# Mutating a minibinder against a Geodermatophilus YD repeat-containing protein

The target is a YD repeat-containing protein from Geodermatophilus, possibly a single domain of it.

Target sequence: MTRYRLTTADGSVLREWDAADARTAEDEAVRTVEEHRASDPQGAAGYLLTDEGGGDVARWGPVAP

Starting minibinder: SLSVEDLSLEETRRFMRMLAEAVGEDPDLGIRARQIEAYREEVEAAESEEEARAIARSLAQSNRAFLREDFPEFWAILEAEQ

Predicted complex (target, then binder):
């Protein structure tokens, strides 16, 4: 289990959780990004998923809902 | 090696159709299939090579681990240098 962090482009931490690997964390991040866009479609310009060491796992740019 | 940066607009559309079809064959990939189909639709609607390539790059960035692990042949085209 490794810790992952999903942040919005303004630097706010949207979620942190433990996942078995980067693939599993990315799957959960896709779900969280969808939910966040649905609840605040003008709030986030983008999202970044990082691992515990600060490694870039995935990113999402701004997309109109 | 072939890269998305070397594809014409029509070739990028074909690439996205092939990827969306491959992902959609696995019923356990439902949320990824939906996400990738949305990217395919955006590429189909794109009016320039530049726009289509930008959409493909967005796909690669949001699906890095998934494509690298499960669809490496498609990932190779998306990650190619440039």
């Amino acid at each position: 289990m490794t810790r992952y962090r999903l942040t919005t482009a303004d630097g706010s931490v949207l979620r942190e959780w433990d996942a078995a690997d980067a693939r599993t964390a990315e799957d959960e991040a896709v779900r969280t990004v969808e939910e966040h866009r649905a609840s605040d479609p003008q709030g986030a310009a983008g999202y970044l998923l990082t691992d515990e060491g600060g490694g870039d796992v995935a990113r999402w740019g701004p997309v109109a809902p | 090696s072939l890269s998305v940066e070397d594809l014409s607009l029509e070739e990028t559309r074909r690439f996205m159709r092939m990827l969306a079809e491959a992902v959609g064959e696995d019923p356990d990939l439902g949320i990824r299939a939906r996400q990738i189909e949305a990217y395919r639709e955006e590429v189909e609607a794109a009016e320039s090579e530049e726009e289509a390539r930008a959409i493909a790059r967005s796909l690669a960035q949001s699906n890095r681990a998934f494509l690298r692990e499960d669809f490496p042949e498609f990932w190779a085209i998306l990650e190619a240098e440039q």

All structures and binding effects described here were computed, and none was measured.

## A38G and E42L

The first candidate combined A38G and E42L in the binder's second helix, and it was predicted to strengthen binding. E42 had only grazed the target's V63, whereas leucine settled against A64 and P65 in the same target loop. A38 had made no steady contact, and glycine just brushed P65. The binder's Y39 also came to rest on A64 and P65, and its S58 gained a hydrogen bond to the backbone of V63.

Valine, alanine and proline offer a nonpolar surface, which plausibly suits leucine better than a charged glutamate. The mutations arrived together, however, so neither could take sole credit. Both were carried forward in the new parent sequence.

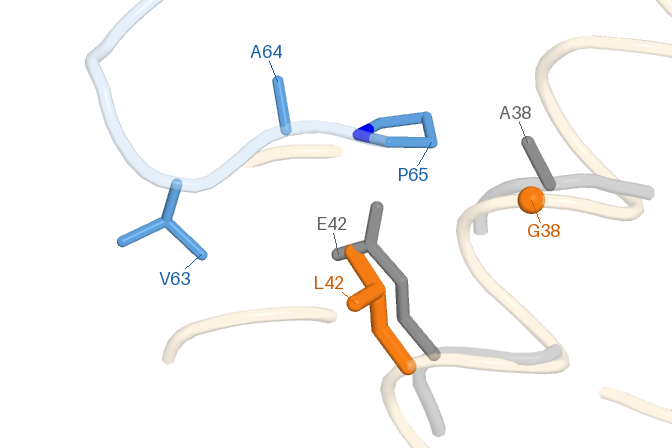
E42L and A38G beside the target's V63, A64 and P65, with old side chains in gray, new ones in orange and target residues in blue. In every panel, a dashed line is a polar contact in that particular model; the description keeps to bonds found in a majority of the models.

## D70N

D70N, in the binder's third helix, was predicted to weaken binding sharply. The aspartate had formed a salt bridge with the target's R23, and with asparagine in its place the binder could no longer be positioned reliably. The two side chains are nearly the same size, but asparagine is neutral, which suggests that the negative charge was what mattered. The parent sequence kept D70.

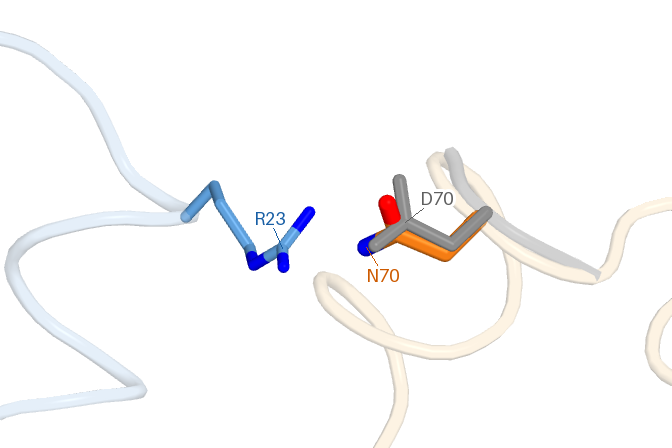
D70N near the target's R23, with the variant laid onto the parent's pose.

## D70Y

Tyrosine at the same position, D70Y, also brought a large drop in predicted binding. No trustworthy model of the complex emerged. An aromatic ring can stack against arginine, but here it apparently could not replace the salt bridge to the target's R23. As with asparagine, the lost charge was the simplest explanation, and the mutation was dropped.

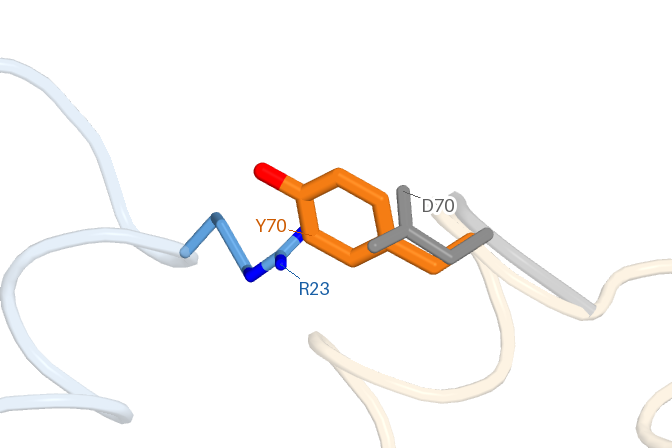
D70Y overlaid on the parent's pose, next to the target's R23.

## G38D and E69K

Together, G38D and E69K were predicted to weaken binding. The binder's E69 had lain against the target's R23 and formed a salt bridge with it. Lysine stayed against R23 but paired with the target's D21 instead, leaving a positive charge beside the arginine. The binder's A65 picked up a contact with the target's A22.

In the second helix, D38 pressed on the target's P65 more than glycine had. Meanwhile the binder's Y39 and L42 lost touch with the target's A64, and S58 lost its hydrogen bond to V63. Either the charge reversal or the disturbance at the loop could have been responsible, and neither mutation was kept.

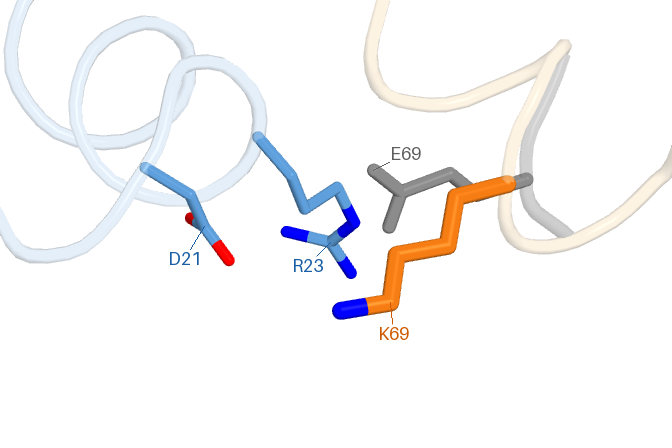
E69K with the target's D21 and R23.

## R34A and A65K

The pairing of R34A with A65K was predicted to weaken binding greatly. In the parent sequence, R34 on the second helix formed a salt bridge with the target's E34. A65, on the third, sat against the target's R23 and hydrogen-bonded through its backbone to E26.

The candidate had no dependable binding pose. Alanine could not have kept the salt bridge, and lysine would have put a long, positive side chain next to R23. The two effects could not be separated, and the parent sequence stood.

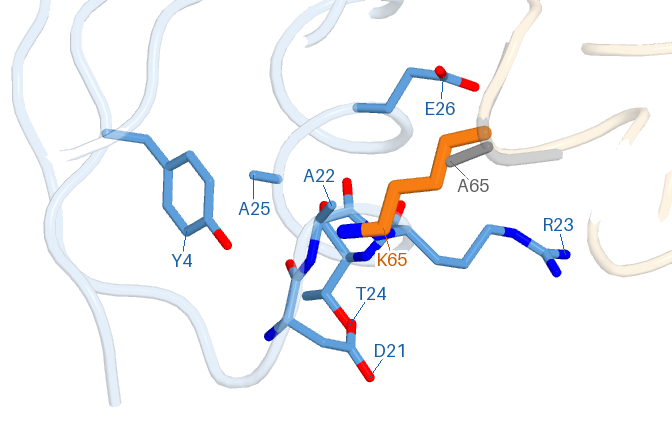
A65K laid onto the parent's pose, among target residues including A22, R23 and E26.

## S62D

A steep loss of predicted binding followed S62D. This serine in the binder's third helix had rested on the target's W60 and shared a backbone-to-backbone hydrogen bond with R59, on a target strand. With aspartate, the binder's placement became uncertain.

A backbone hydrogen bond requires close approach, so a larger, charged side chain may have been hard to fit beside the tryptophan without shedding its water. Serine was retained.

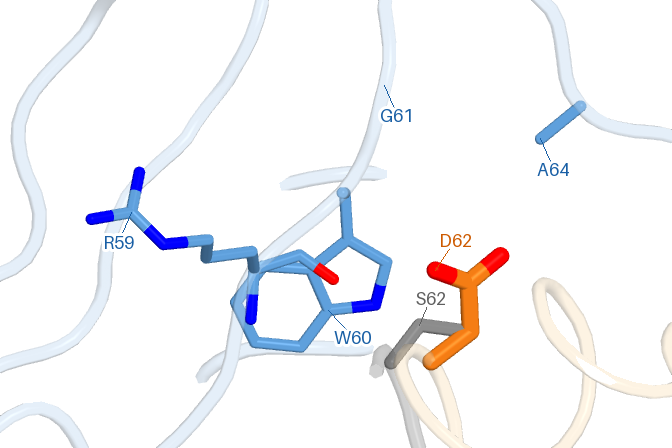
S62D with the target's R59, W60, G61 and A64.

## A65V

The candidate carrying A65V was predicted to strengthen binding. In the parent sequence, alanine had touched the target's R23. Valine reached A22 and E26 as well, while preserving the backbone hydrogen bond to E26.

Its extra methyl groups probably filled space along the target helix, where even charged residues offer nonpolar carbon in their side chains. Because this was the only mutation, the gain could be assigned to it. V65 joined G38 and L42 in the parent sequence.

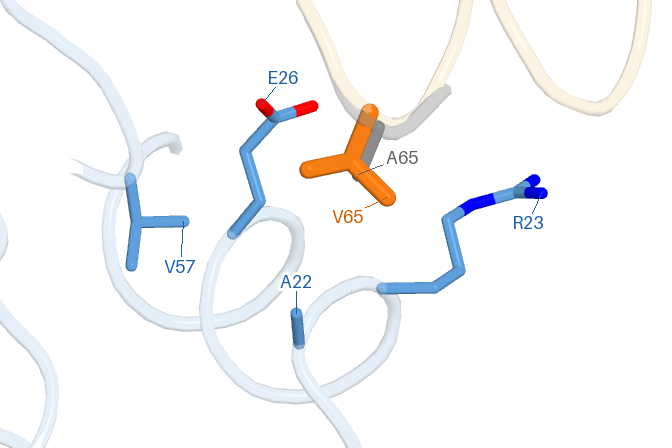
A65V among the target's A22, R23, E26 and V57.

## N63S and R64K

N63S and R64K, neighbors in the third helix, were together predicted to weaken binding severely. The binder's N63 had made only glancing contact with the target's E26. Its R64 had hydrogen-bonded to E26 through its own backbone and to the backbone of the target's D56 through its side chain.

The candidate yielded no credible complex. Lysine keeps the positive charge but lacks arginine's reach and flat array of hydrogen-bond donors, so it may have failed to engage D56. A role for N63S could not be excluded, and both were discarded.

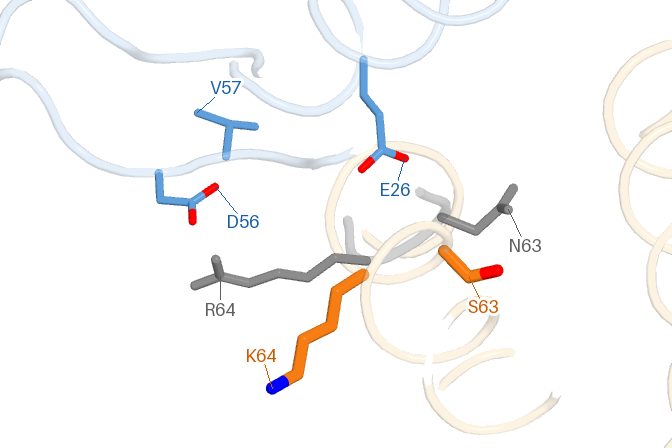
R64K and N63S superimposed on the parent's pose, near the target's E26, D56 and V57.

## F15L

F15L left predicted binding about the same. Neither phenylalanine nor leucine at this position in the binder's first helix made steady contact with the target. The binder's S58 did lose its hydrogen bond and packing with the target's V63, which suggests those contacts were not essential. The parent sequence was left as it was.

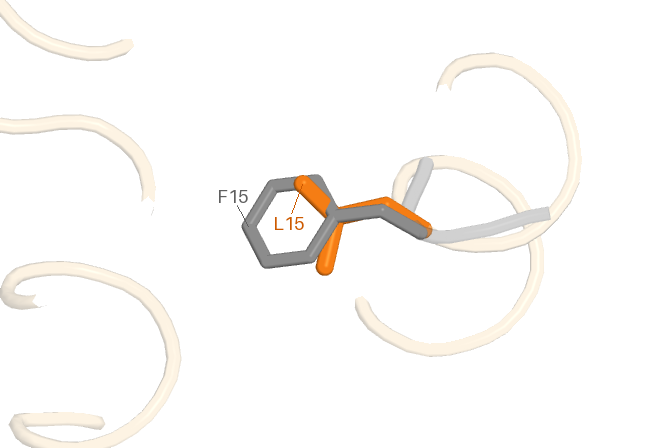
F15L, with no target residue close enough to be drawn.

## E5D and I31L

Combining E5D with I31L made no appreciable difference to predicted binding. Position 5 lay in a binder loop and stayed clear of the target with either acid. I31, on the second helix, had nestled against the target's V30, R31 and E34. Leucine kept V30 and R31 but let go of E34, so a similar hydrophobic side chain seemed to cover enough of this patch. Neither mutation was adopted.

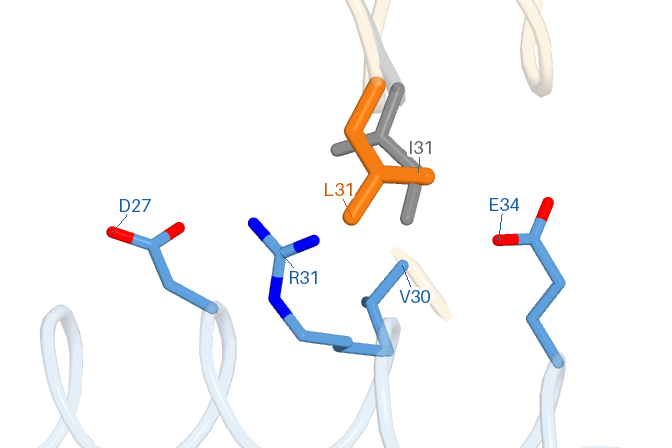
I31L facing the target's D27, V30, R31 and E34.

## I31L and L59M

With L59M as its partner, I31L again left predicted binding essentially unchanged. Leucine once more contacted the target's V30 and R31 without reaching E34, and position 59 in the binder's third helix had no lasting target contact before or after. The binder's L42 slipped off the target's A64 and S58 came away from V63, at no evident cost. The parent sequence remained in place.

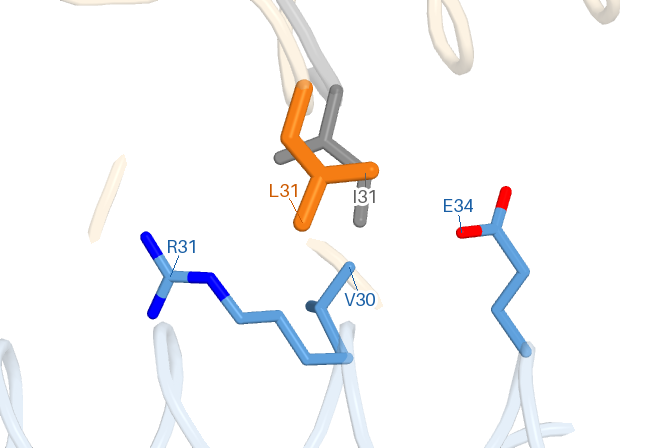
I31L beside the target's V30, R31 and E34.

## Q35V and D70W

Predicted binding fell heavily with Q35V and D70W. The binder's Q35, in the second helix, had only skimmed the target's V30 and P65, while D70 had held its salt bridge to R23. No reliable pose was found. Losing that charge would fit the asparagine and tyrosine results, although Q35V was never tested alone and may have contributed. The candidate was set aside.

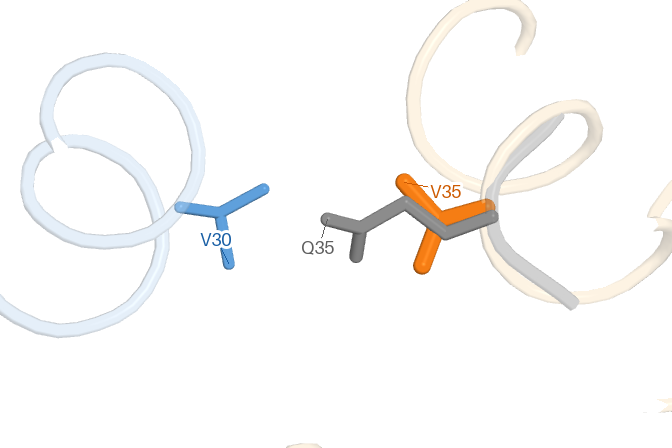
Q35V near the target's V30, with the variant placed in the parent's pose.

## V4I

V4I was predicted to neither strengthen nor weaken binding appreciably. The mutation added a carbon to a loop residue near the binder's N-terminus, and neither side chain engaged the target consistently. V4 stayed in the parent sequence.

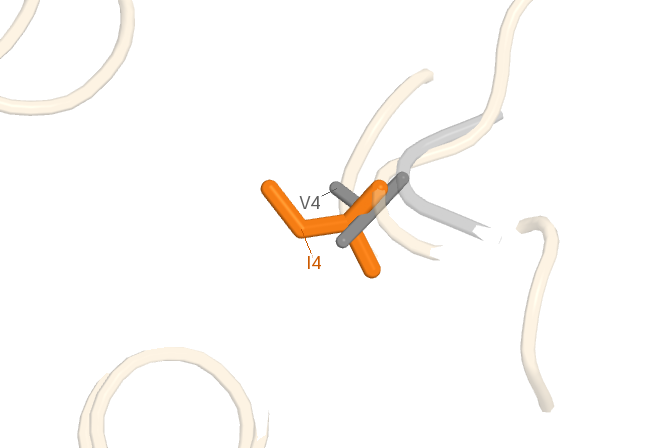
V4I, too far from the target for any of its residues to be drawn.

## G38W and L42E

The candidate with G38W and L42E was predicted to weaken binding by a wide margin. Tryptophan lay against the target's A64 and P65, where glycine had scarcely reached P65. The restored glutamate at position 42 made no steady contact, giving up leucine's hold on those same residues. The binder's I55 and S58 also lost their contacts with the target's V63.

The bulky ring may have displaced the loop, or glutamate may simply have suited its nonpolar surface poorly. Either way, the new tryptophan contacts did not compensate, and G38 and L42 were retained.

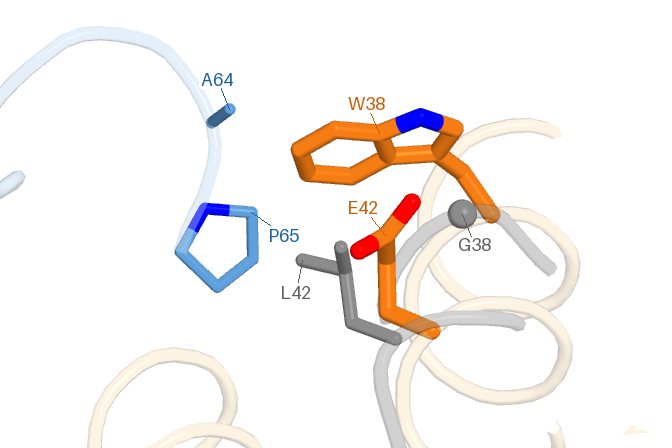
L42E and G38W next to the target's A64 and P65.

## Y39F and E69F

Introducing Y39F and E69F was predicted to weaken binding drastically. The binder's Y39 had leaned on the target's A64 and P65, and E69 had both packing and a salt bridge with R23. The mutated binder could not be docked with any certainty.

Y39F removed only a hydroxyl, whereas E69F removed a charge, making the latter the likelier cause. That would agree with the candidate carrying E69K, though neither isolated position 69. The parent sequence was kept.

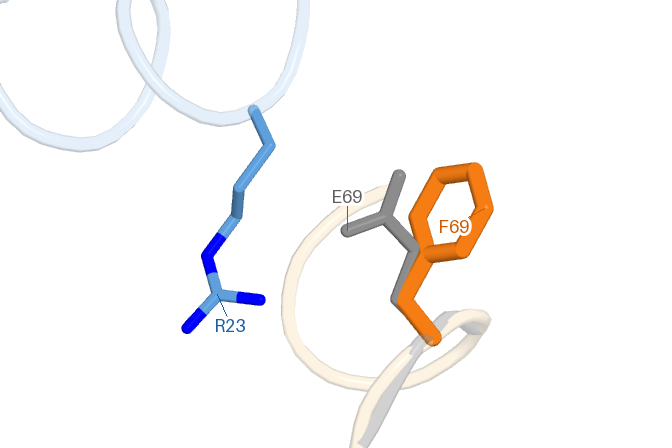
E69F beside the target's R23, laid onto the parent's pose.

## R34H

On its own, R34H was predicted to weaken binding. The binder's arginine had formed a salt bridge with the target's E34, which histidine hardly reached. Histidine is shorter and mostly uncharged at neutral pH, so it probably lacked both the length and the charge for this pairing. This was also consistent with the earlier candidate containing R34A. Arginine stayed.

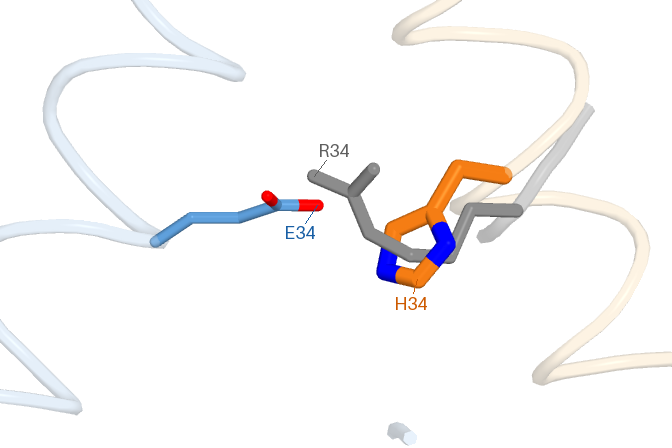
R34H opposite the target's E34.

## I31E

I31E produced a major loss of predicted binding. The binder's isoleucine had covered the target's V30, R31 and E34, and with glutamate there was no convincing pose. A salt bridge to R31 might have seemed possible, but the acid would also have faced nonpolar V30 and negative E34. Since leucine had been tolerated, the position appeared to need a hydrophobic side chain. The mutation was not kept.

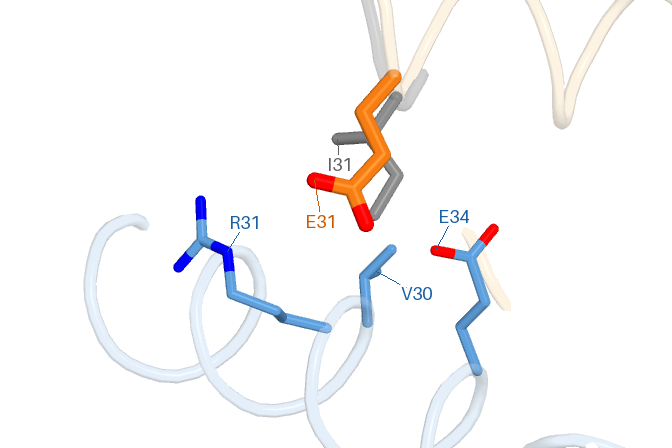
I31E overlaid on the parent's pose, with the target's V30, R31 and E34.

## The resulting design

The best design carried A38G, E42L and A65V. It was predicted to bind far more strongly than the starting minibinder, and its interface was modelled with confidence.

Final sequence: SLSVEDLSLEETRRFMRMLAEAVGEDPDLGIRARQIEGYRELVEAAESEEEARAIARSLAQSNRVFLREDFPEFWAILEAEQ

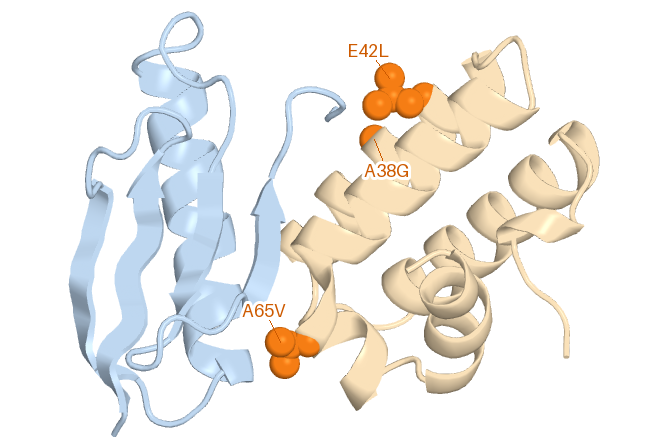
The whole final complex, with the target in pale blue, the binder in pale orange and the side chains that differ from the start as orange spheres.

## What this target wants from a binder

The predictions favored acidic side chains facing the target's R23: aspartate at binder position 70 and, less certainly, glutamate at 69. Next to them, valine at 65 suited the target's A22, R23 and E26 better than alanine. Farther along that target helix, they favored isoleucine or leucine at binder position 31 and arginine at 34 to pair with the target's E34. The binder's R32 formed salt bridges with the target's E26 and D27 but was never varied.

At the target's strand, the modelled interface used backbone hydrogen bonds from the binder's Q61 and S62 to R59, with serine preferred over aspartate at 62. The binder's R64 reached the target's D56, and F66 added a backbone hydrogen bond to E26. The target's V63 to P65 loop was best served by G38 and L42 together, supported by Y39 and I55.

The predictions argued against removing the charge at binder position 70, shortening R34, or placing an acid at 31 or 62. Candidates with a larger residue at 38, lysine at 64 or 65, or no acid at 69 also had weaker predicted binding, though each carried a second mutation. Conservative changes away from the interface, at 4, 5, 15 and 59, offered no predicted gain.